The target is a bacterial ribonuclease P protein component.

Target sequence: MKFETLKRKSDFSRVIKEGSCKRDKYLTLYIFKKAETFGLVRIGLGVSKKIGGAVLRNRIKRVLREALRKVEIKSYNNLDILILVKLDIVTASFLEIKNKLEYSLNSFLTGQL

Starting binder: PPEVSPEAFDRFMSAAEENGMDSEDAYSFLLIIIEDNELFAALMNDPEMLSDFMMIMSDFDPDEFGKDDQ

The predicted pose of the binder on its target:
Amino acid sequence: MKFETLKRKSDFSRVIKEGSCKRDKYLTLYIFKKAETFGLVRIGLGVSKKIGGAVLRNRIKRVLREALRKVEIKSYNNLDILILVKLDIVTASFLEIKNKLEYSLNSFLTGQL
Amino acid sequence: PPEVSPEAFDRFMSAAEENGMDSEDAYSFLLIIIEDNELFAALMNDPEMLSDFMMIMSDFDPDEFGKDDQ
């Protein structure tokens, strides 16, 4: 899917305060639908320092961004999304990560209507 | 704005340490976050949300986070 990087501190705060949260084995997702009818999907990534040093965490973020680019979502909404990576992600293949993201995002969006 | 109680301060700093943030960065983030009373209250009342917040913040410079990124 197409997306931009979530950058502003107020946007991060709003997504955490007001967004819907879903937690699973590999990921925690915060998703906030903005009031505007049209807009871009913006994504912020967080990787626990417990996983490793900065080089490893940045590599994981790069893999996640590539996986997200291959994800297909059913509707294109004005969304801010935070994706928080759990330690268990290191046991997952690229295809597993991409499929999990796709399933989780589409399941959430379908449930939200 | 609510005052930061010693208990709330200890919870915040402990969560930051658990996520690998040094105490100076954590204190700088605390000073920024207490300006948003709703966010701070939410973090203090939800330990999982606090841990998630620390995970996100550990990748950001406190000085950069406190400014609008244009």
């Amino acid at each position: 899917m197409k997306f931009e990087t979530l950058k502003r501190k107020s946007d991060f705060s709003r997504v955490i305060k007001e967004g819907s949260c879903k937690r699973d084995k590999y990921l925690t997702l915060y998703i906030f639908k903005k009031a505007e009818t049209f807009g871009l999907v913006r994504i912020g990534l967080g990787v626990s320092k417990k996983i490793g040093g900065a080089v490893l965490r940045n590599r994981i973020k790069r893999v996640l961004r590539e996986a997200l680019r291959k994800v297909e979502i059913k509707s294109y909404n004005n969304l801010d999304i935070l994706i928080l990576v759990k330690l268990d992600i290191v046991t997952a293949s690229f295809l597993e990560i991409k499929n999990k993201l796709e399933y989780s995002l589409n399941s959430f969006l379908t449930g939200q209507l | 704005p609510p005052e930061v109680s010693p208990e709330a301060f200890d919870r915040f700093m402990s969560a930051a340490e658990e996520n690998g943030m040094d105490s100076e960065d954590a204190y700088s983030f605390l000073l920024i976050i207490i300006e948003d009373n709703e966010l701070f209250a939410a973090l203090m009342n939800d330990p999982e949300m606090l841990s998630d917040f620390m995970m996100i913040m550990s990748d950001f410079d406190p000085d950069e986070f406190g400014k609008d990124d244009q």

None of these binders was made or assayed, so the structures and binding effects are all computed rather than measured.

### Candidate 1: E35->K/M55->E/D59->Q

Binder E35 had no stable contact, while M55, on helix 4, lay against target V47, S48 and L84. Nearby, binder D59 hydrogen-bonded to the target's V47 backbone and formed salt bridges with its R57 and K61.

Predicted affinity following these changes turned out about the same, so the starting design remained the parent. K35 stayed off the interface. E55 gave up hydrophobic packing but hydrogen-bonded to the backbone of target S48, while Q59 rested on target G46 and hydrogen-bonded to K61. Gains and losses may have cancelled.

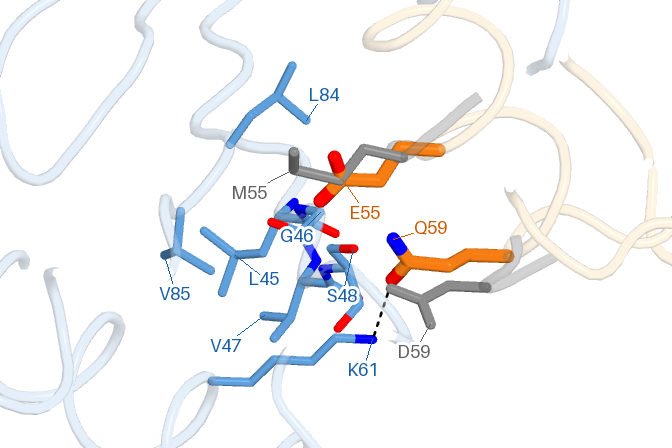
M55->E/D59->Q near target G46, V47, S48, K61 and L84, with old side chains gray, new ones orange and target residues blue. Throughout, dashed lines are the polar contacts of just the one model drawn; some don't hold up in repeat predictions, and the text doesn't count them.

### Candidate 2: L39->R/D52->G

L39, on binder helix 3, leaned on target K17. D52, on helix 4, paired with target R23, hydrogen-bonded to Y30 and sat against Y30 and L84.

Introducing these changes decreased predicted affinity, and the parent stayed. No reliable pose emerged, so the new contacts are unknown. Plausibly, arginine was repelled by the target's lysine, while glycine removed a well-connected carboxylate and loosened the helix.

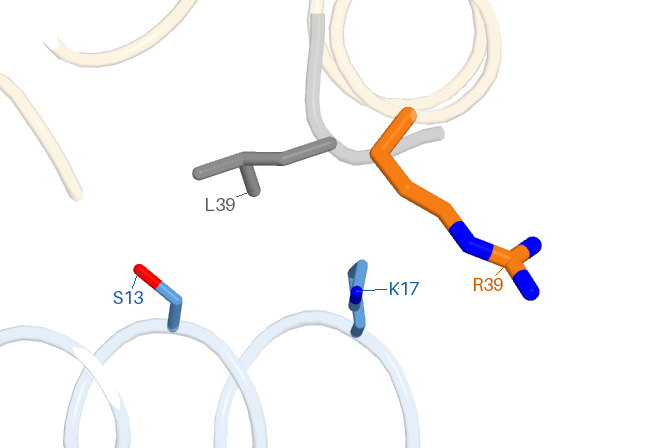
L39->R beside target S13 and K17, with the variant laid onto the parent's pose.

### Candidate 3: E18->D/E38->D

Binder E18, on helix 1, only grazed target K50, and E38, on helix 3, formed a salt bridge with target K17.

This variant was no gain, no loss in predicted binding, and was not kept. The shorter D38 hardly reached target K17, while D18 made a backbone hydrogen bond with target K50. Both changes preserved charge, which may explain the tolerance.

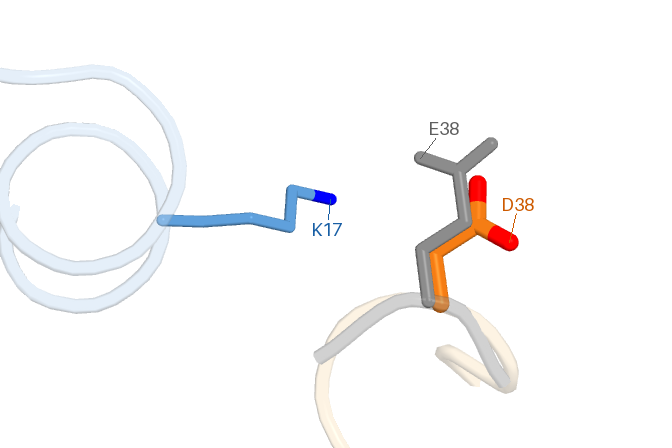
E38->D beside target K17.

### Candidate 4: R11->K/M49->K

Binder R11, on helix 1, had no lasting target contact. M49, on helix 4, rested on target I16.

Predicted affinity following this pair turned out higher, and it became the parent. K11 remained out of contact, while binder K49 kept the packing on target I16 and added a hydrogen bond to its backbone. Lysine's hydrocarbon stem can pack like methionine while its amine donates to a carbonyl. That is the likelier source of the gain, though neither change was tried alone.

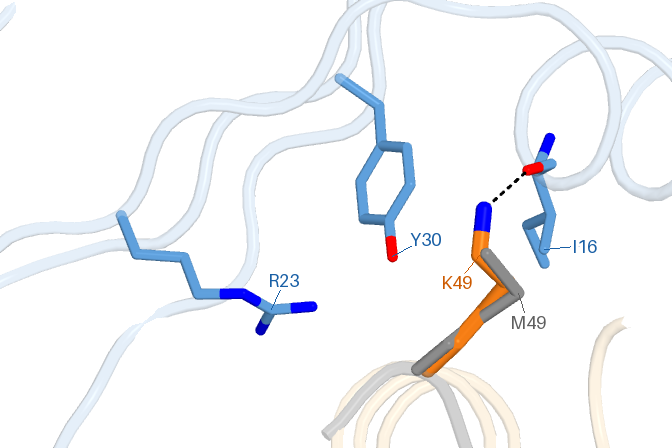
M49->K among target I16, R23 and Y30.

### Candidate 5: F53->M/I56->V/D59->Q

All three positions lie on binder helix 4. In the parent, F53 just brushed target I16, I56 sat on target F12, L82 and L84, and D59 paired with target R57 and K61.

Introducing the three changes greatly increased predicted affinity, making this the new parent. M53 settled onto target I16, and V56 kept target F12 and L82. Q59 lay on target G46 and hydrogen-bonded to the V47 backbone and K61. A flexible methionine and a smaller valine may have let the helix seat better, but the credit belongs to the set.

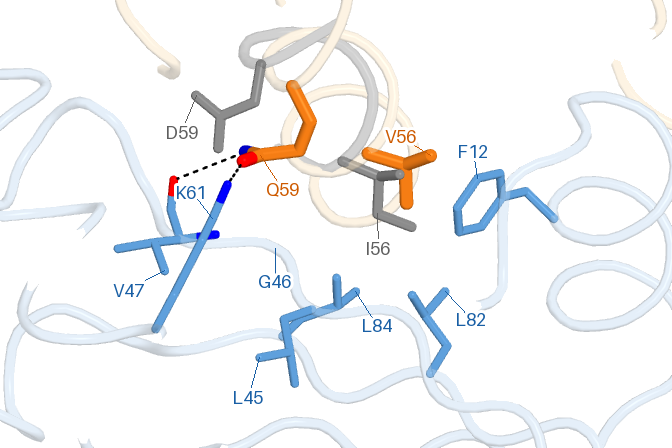
I56->V/D59->Q against target F12, G46, V47, K61, L82 and L84.

### Candidate 6: M54->I/Q59->D

Binder M54 made no steady contact, and Q59 engaged target G46, V47 and K61.

This variant was predicted to bind about as well as the parent, which stayed. I54 also made no contact, and D59 replaced glutamine's interactions with a salt bridge to target K61. The roughly even trade suggests that Q59 alone did not explain the previous gain.

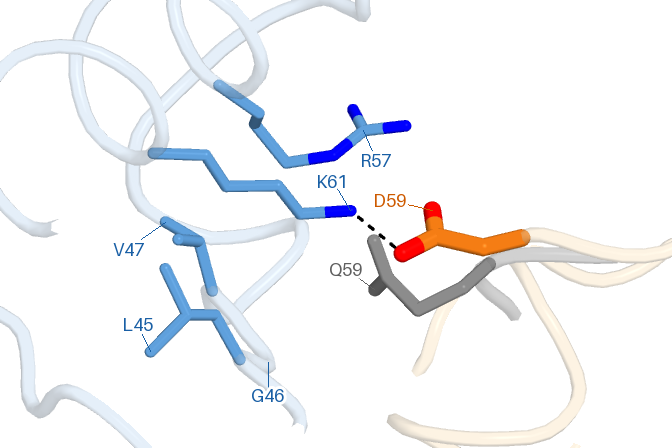
Q59->D near target G46, V47, R57 and K61.

### Candidate 7: N19->I/S58->K

Binder N19, on helix 1, lightly touched target S48 and K49. S58, on helix 4, skimmed target V47 and K49.

Predicted affinity following these changes turned out far lower, and they were dropped. Neither new residue held a contact, the pose shifted, and binder Q59 lost target G46 and K61. A long, positive side chain near target K49 may have pushed the helix away, although I19 could have contributed.

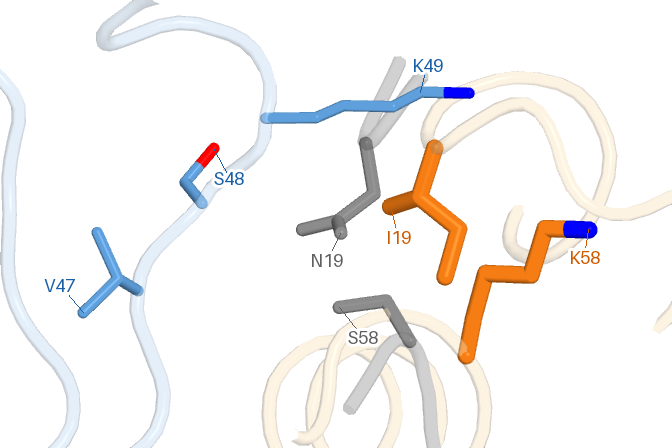
N19->I/S58->K near target V47, S48 and K49.

### Candidate 8: K49->M/V56->I

Both changes restored starting residues. Binder K49 had been hydrogen-bonding to the target's I16 backbone, and V56 lay on target F12 and L82.

Introducing the reversions decreased predicted affinity, so the parent stood. M49 packed on target I16 but could not donate the hydrogen bond. I56 touched target F12, I16 and L84 but not L82. The missing bond or a poorer fit of the larger side chain could be responsible.

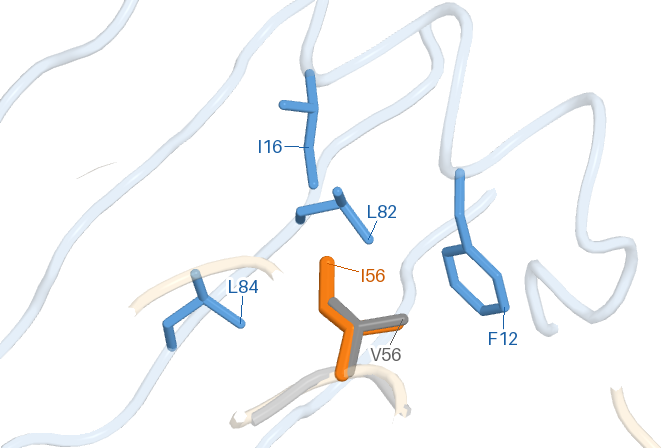
V56->I among target F12, I16, L82 and L84.

### Candidate 9: E48->Q/D52->S

Binder E48 and D52, one turn apart on helix 4, both formed salt bridges with target R23. D52 also engaged target Y30 and L84.

This variant was a drop, predicted to bind far worse. Q48 still lay against target R23 and S52 still hydrogen-bonded to target Y30, but the salt bridges vanished and the pose moved. The arginine apparently needed negative charge opposite it, and neutral polar groups were poor substitutes.

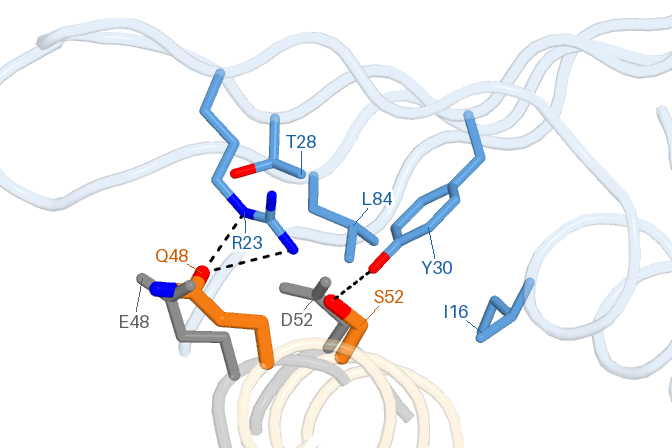
E48->Q/D52->S facing target R23, Y30 and L84.

### Candidate 10: K49->V/S58->Y

Binder K49 reached the backbone of target I16, while S58 sat at the fringe of target V47 and K49.

Predicted affinity following this pair turned out much lower, leaving the parent in place. V49 only brushed target I16, R23 and Y30, and Y58 found no stable partner. The pose shifted, separating binder E38 from target K17 and binder Q59 from target G46 and K61. Valine cannot supply lysine's hydrogen bond, and the shift echoed candidate 7, suggesting that bulk at 58 was unwelcome.

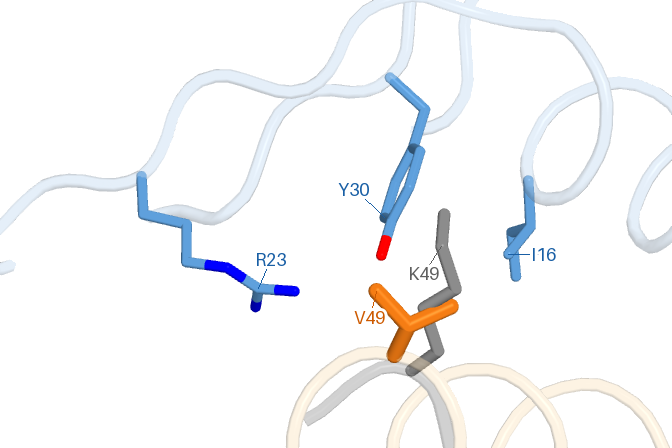
K49->V near target I16, R23 and Y30.

### Candidate 11: I32->L/D36->E/K49->F

I32, on binder helix 2, packed against target K9, and loop residue D36 paired with target K17. Binder K49 held the target's I16 backbone.

Introducing these changes sharply decreased predicted affinity, and none was kept. L32 lost its contact, and although E36 retained the salt bridge to target K17, binder E38 lost its own. F49 packed on target I16 and Y30, but this apparently did not compensate for the missing hydrogen bond and the other losses.

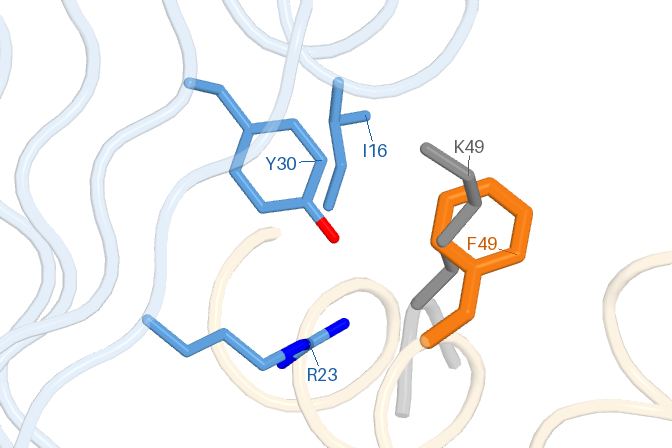
K49->F beside target I16, R23 and Y30.

### Candidate 12: K49->S/D68->E

Binder K49 bonded to the target's I16 backbone, and D68, in the C-terminal tail, grazed target R8 and K9.

This variant was predicted to bind far worse and was discarded. E68 gained packing on target R8 and K9 and a hydrogen bond to the K9 backbone, while S49 scarcely reached the target. Serine can donate a hydrogen bond but was probably too short here, and new contacts from a likely flexible tail did not make up the difference.

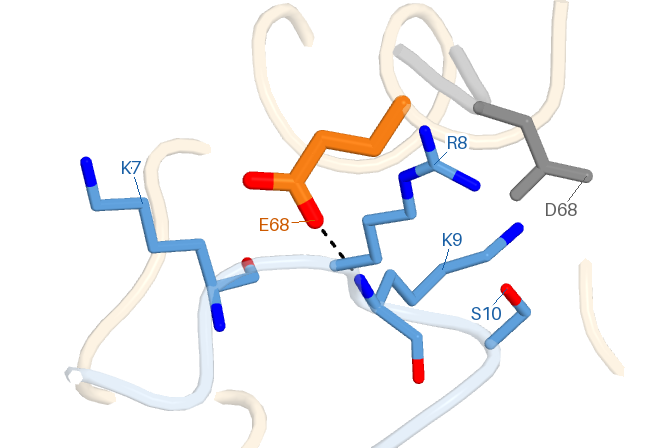
D68->E near target K7, R8, K9 and S10.

### Candidate 13: L39->Q/F65->W/G66->E

Binder L39 covered target S13 and K17. In the tail, F65 lay on target K9, which G66 barely reached.

Predicted affinity following these changes turned out far lower, so the parent was retained. Q39 exchanged packing for a hydrogen bond to target S13. W65 kept target K9 and added a backbone hydrogen bond, while E66 stayed marginal. The binder also lost E38's salt bridge and K49's hydrogen bond. Removing the hydrophobe at 39 may have loosened this region, though the tail changes cannot be excluded.

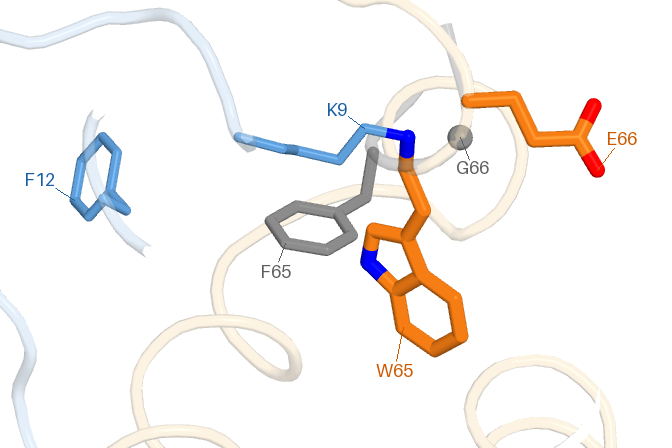
F65->W/G66->E near target K9 and F12.

### Candidate 14: D36->E/L39->Q

Binder D36 formed a salt bridge with target K17, and L39 lay across target S13 and K17.

Introducing this pair greatly decreased predicted affinity, and it was set aside. E36 only skimmed target K9 and K17, Q39 held no contact, and binder E38 again lost its salt bridge. Seeing that loss with both Q39 variants suggests that a nonpolar residue at 39 helped hold helix 3 against the target.

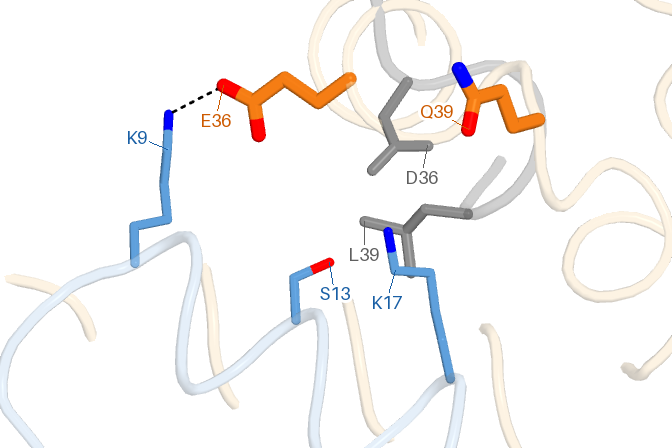
D36->E/L39->Q near target K9, S13 and K17.

### Candidate 15: S58->A/Q59->D

Binder S58 lightly touched target V47 and K49, while Q59 engaged target G46, V47 and K61.

This variant was another drop, with weaker predicted binding. A58 made a backbone hydrogen bond with target K49, and D59 bonded to the target's V47 backbone and paired with its R57 and K61. Binder F65 lost target K9, but the contacts do not clearly explain the result. Because D59 was tolerated in candidate 6, the alanine is the likelier cause.

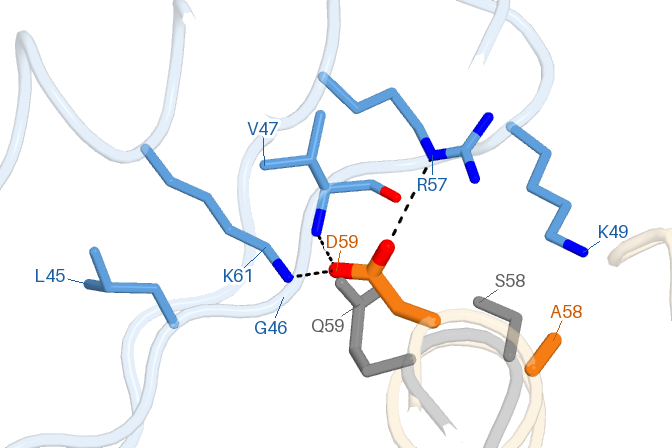
S58->A/Q59->D near target G46, V47, K49, R57 and K61.

### Candidate 16: S28->K/L39->F

Binder S28, on helix 2, had no persistent contact, and L39 rested on target S13 and K17.

Predicted affinity following these changes turned out higher, and this became the parent. K28 stayed off the target, while F39 kept leucine's partners and extended to target I16. The gain came despite binder D36 losing its salt bridge to target K17. The ring probably covered this patch more fully, although an indirect effect of K28 remains possible.

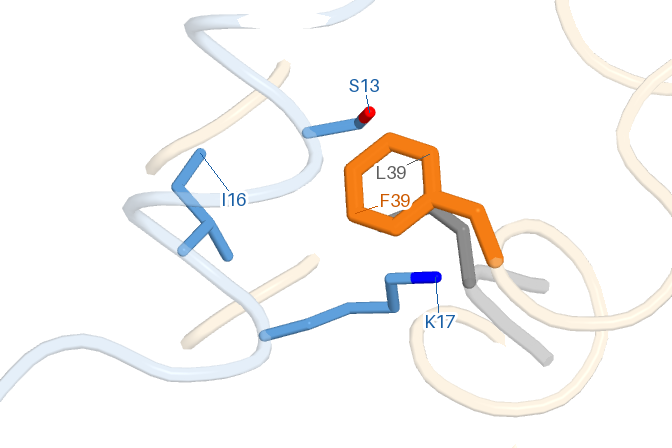
L39->F against target S13, I16 and K17.

### Candidate 17: E48->F/M53->F

Binder E48 lay along target R23 and formed a salt bridge with it, and M53 packed on target I16.

Introducing the phenylalanines decreased predicted affinity by a wide margin, so the parent stayed. F48 touched target R23 without the charge pairing, and F53 hardly met target I16. Binder E38, F39 and Q59 also lost contacts. The rigid ring at 53 seemed to fit less well than methionine, and losing the acid at 48 probably added to the cost.

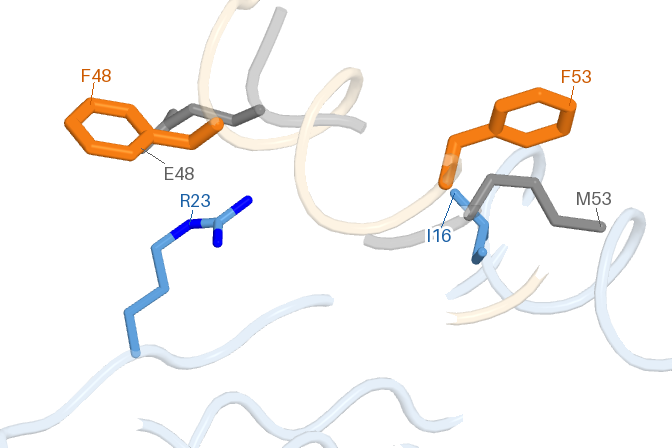
E48->F/M53->F near target I16 and R23.

### Candidate 18: N19->V/D36->N

Binder N19 brushed target S48, K49 and K50, and D36 now only grazed target S13.

This variant was predicted to bind worse and was not kept. V19 remained marginal beside target K49 and K50, and N36 had no steady contact. These small differences do not explain the decline, though removing a negative charge may have weakened attraction to this basic surface.

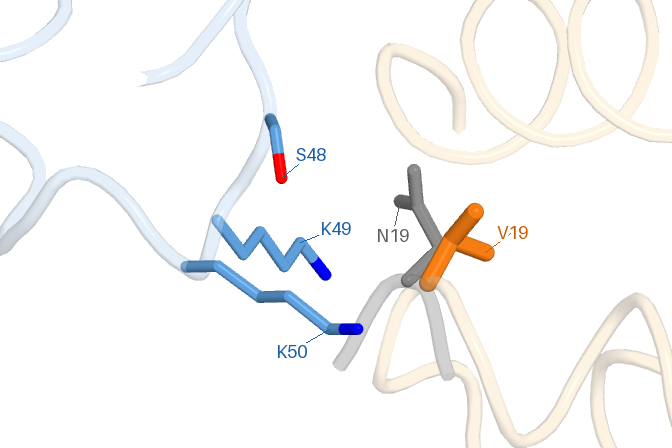
N19->V near target S48, K49 and K50.

### The final design and what the target favors

Candidate 16 was the best overall, with a confidently modelled interface and far stronger predicted binding than the start. It carried R11->K/S28->K/L39->F/M49->K/F53->M/I56->V/D59->Q.

Final binder: PPEVSPEAFDKFMSAAEENGMDSEDAYKFLLIIIEDNEFFAALMNDPEKLSDMMMVMSQFDPDEFGKDDQ

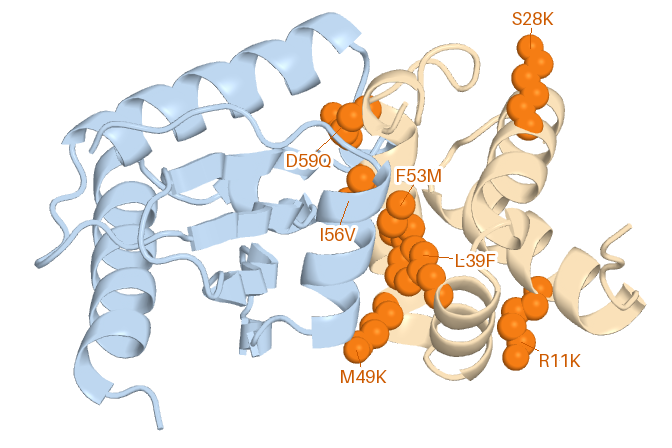
The whole final complex, with the target pale blue, the binder pale orange and side chains that differ from the start as orange spheres.

The predictions favor an interface carried by binder helix 4. They favor acids at 48 and 52 facing target R23, with D52 also bonding to target Y30, and lysine at 49 to reach the target's I16 backbone. Modest hydrophobes, M53 and V56, suit the patch formed by target F12, I16 and L82. Serine is preferred at 58, while 59 takes glutamine or, in one context, aspartate opposite target K61. On helix 3, a hydrophobe at 39, best of those tried phenylalanine, covers target S13, I16 and K17.

The predictions argue against neutralizing the acids at 48 and 52, replacing binder K49, putting bulk at 58, or making 39 polar or charged. Every candidate combined changes, so these preferences are inferences, firmest where several candidates agreed.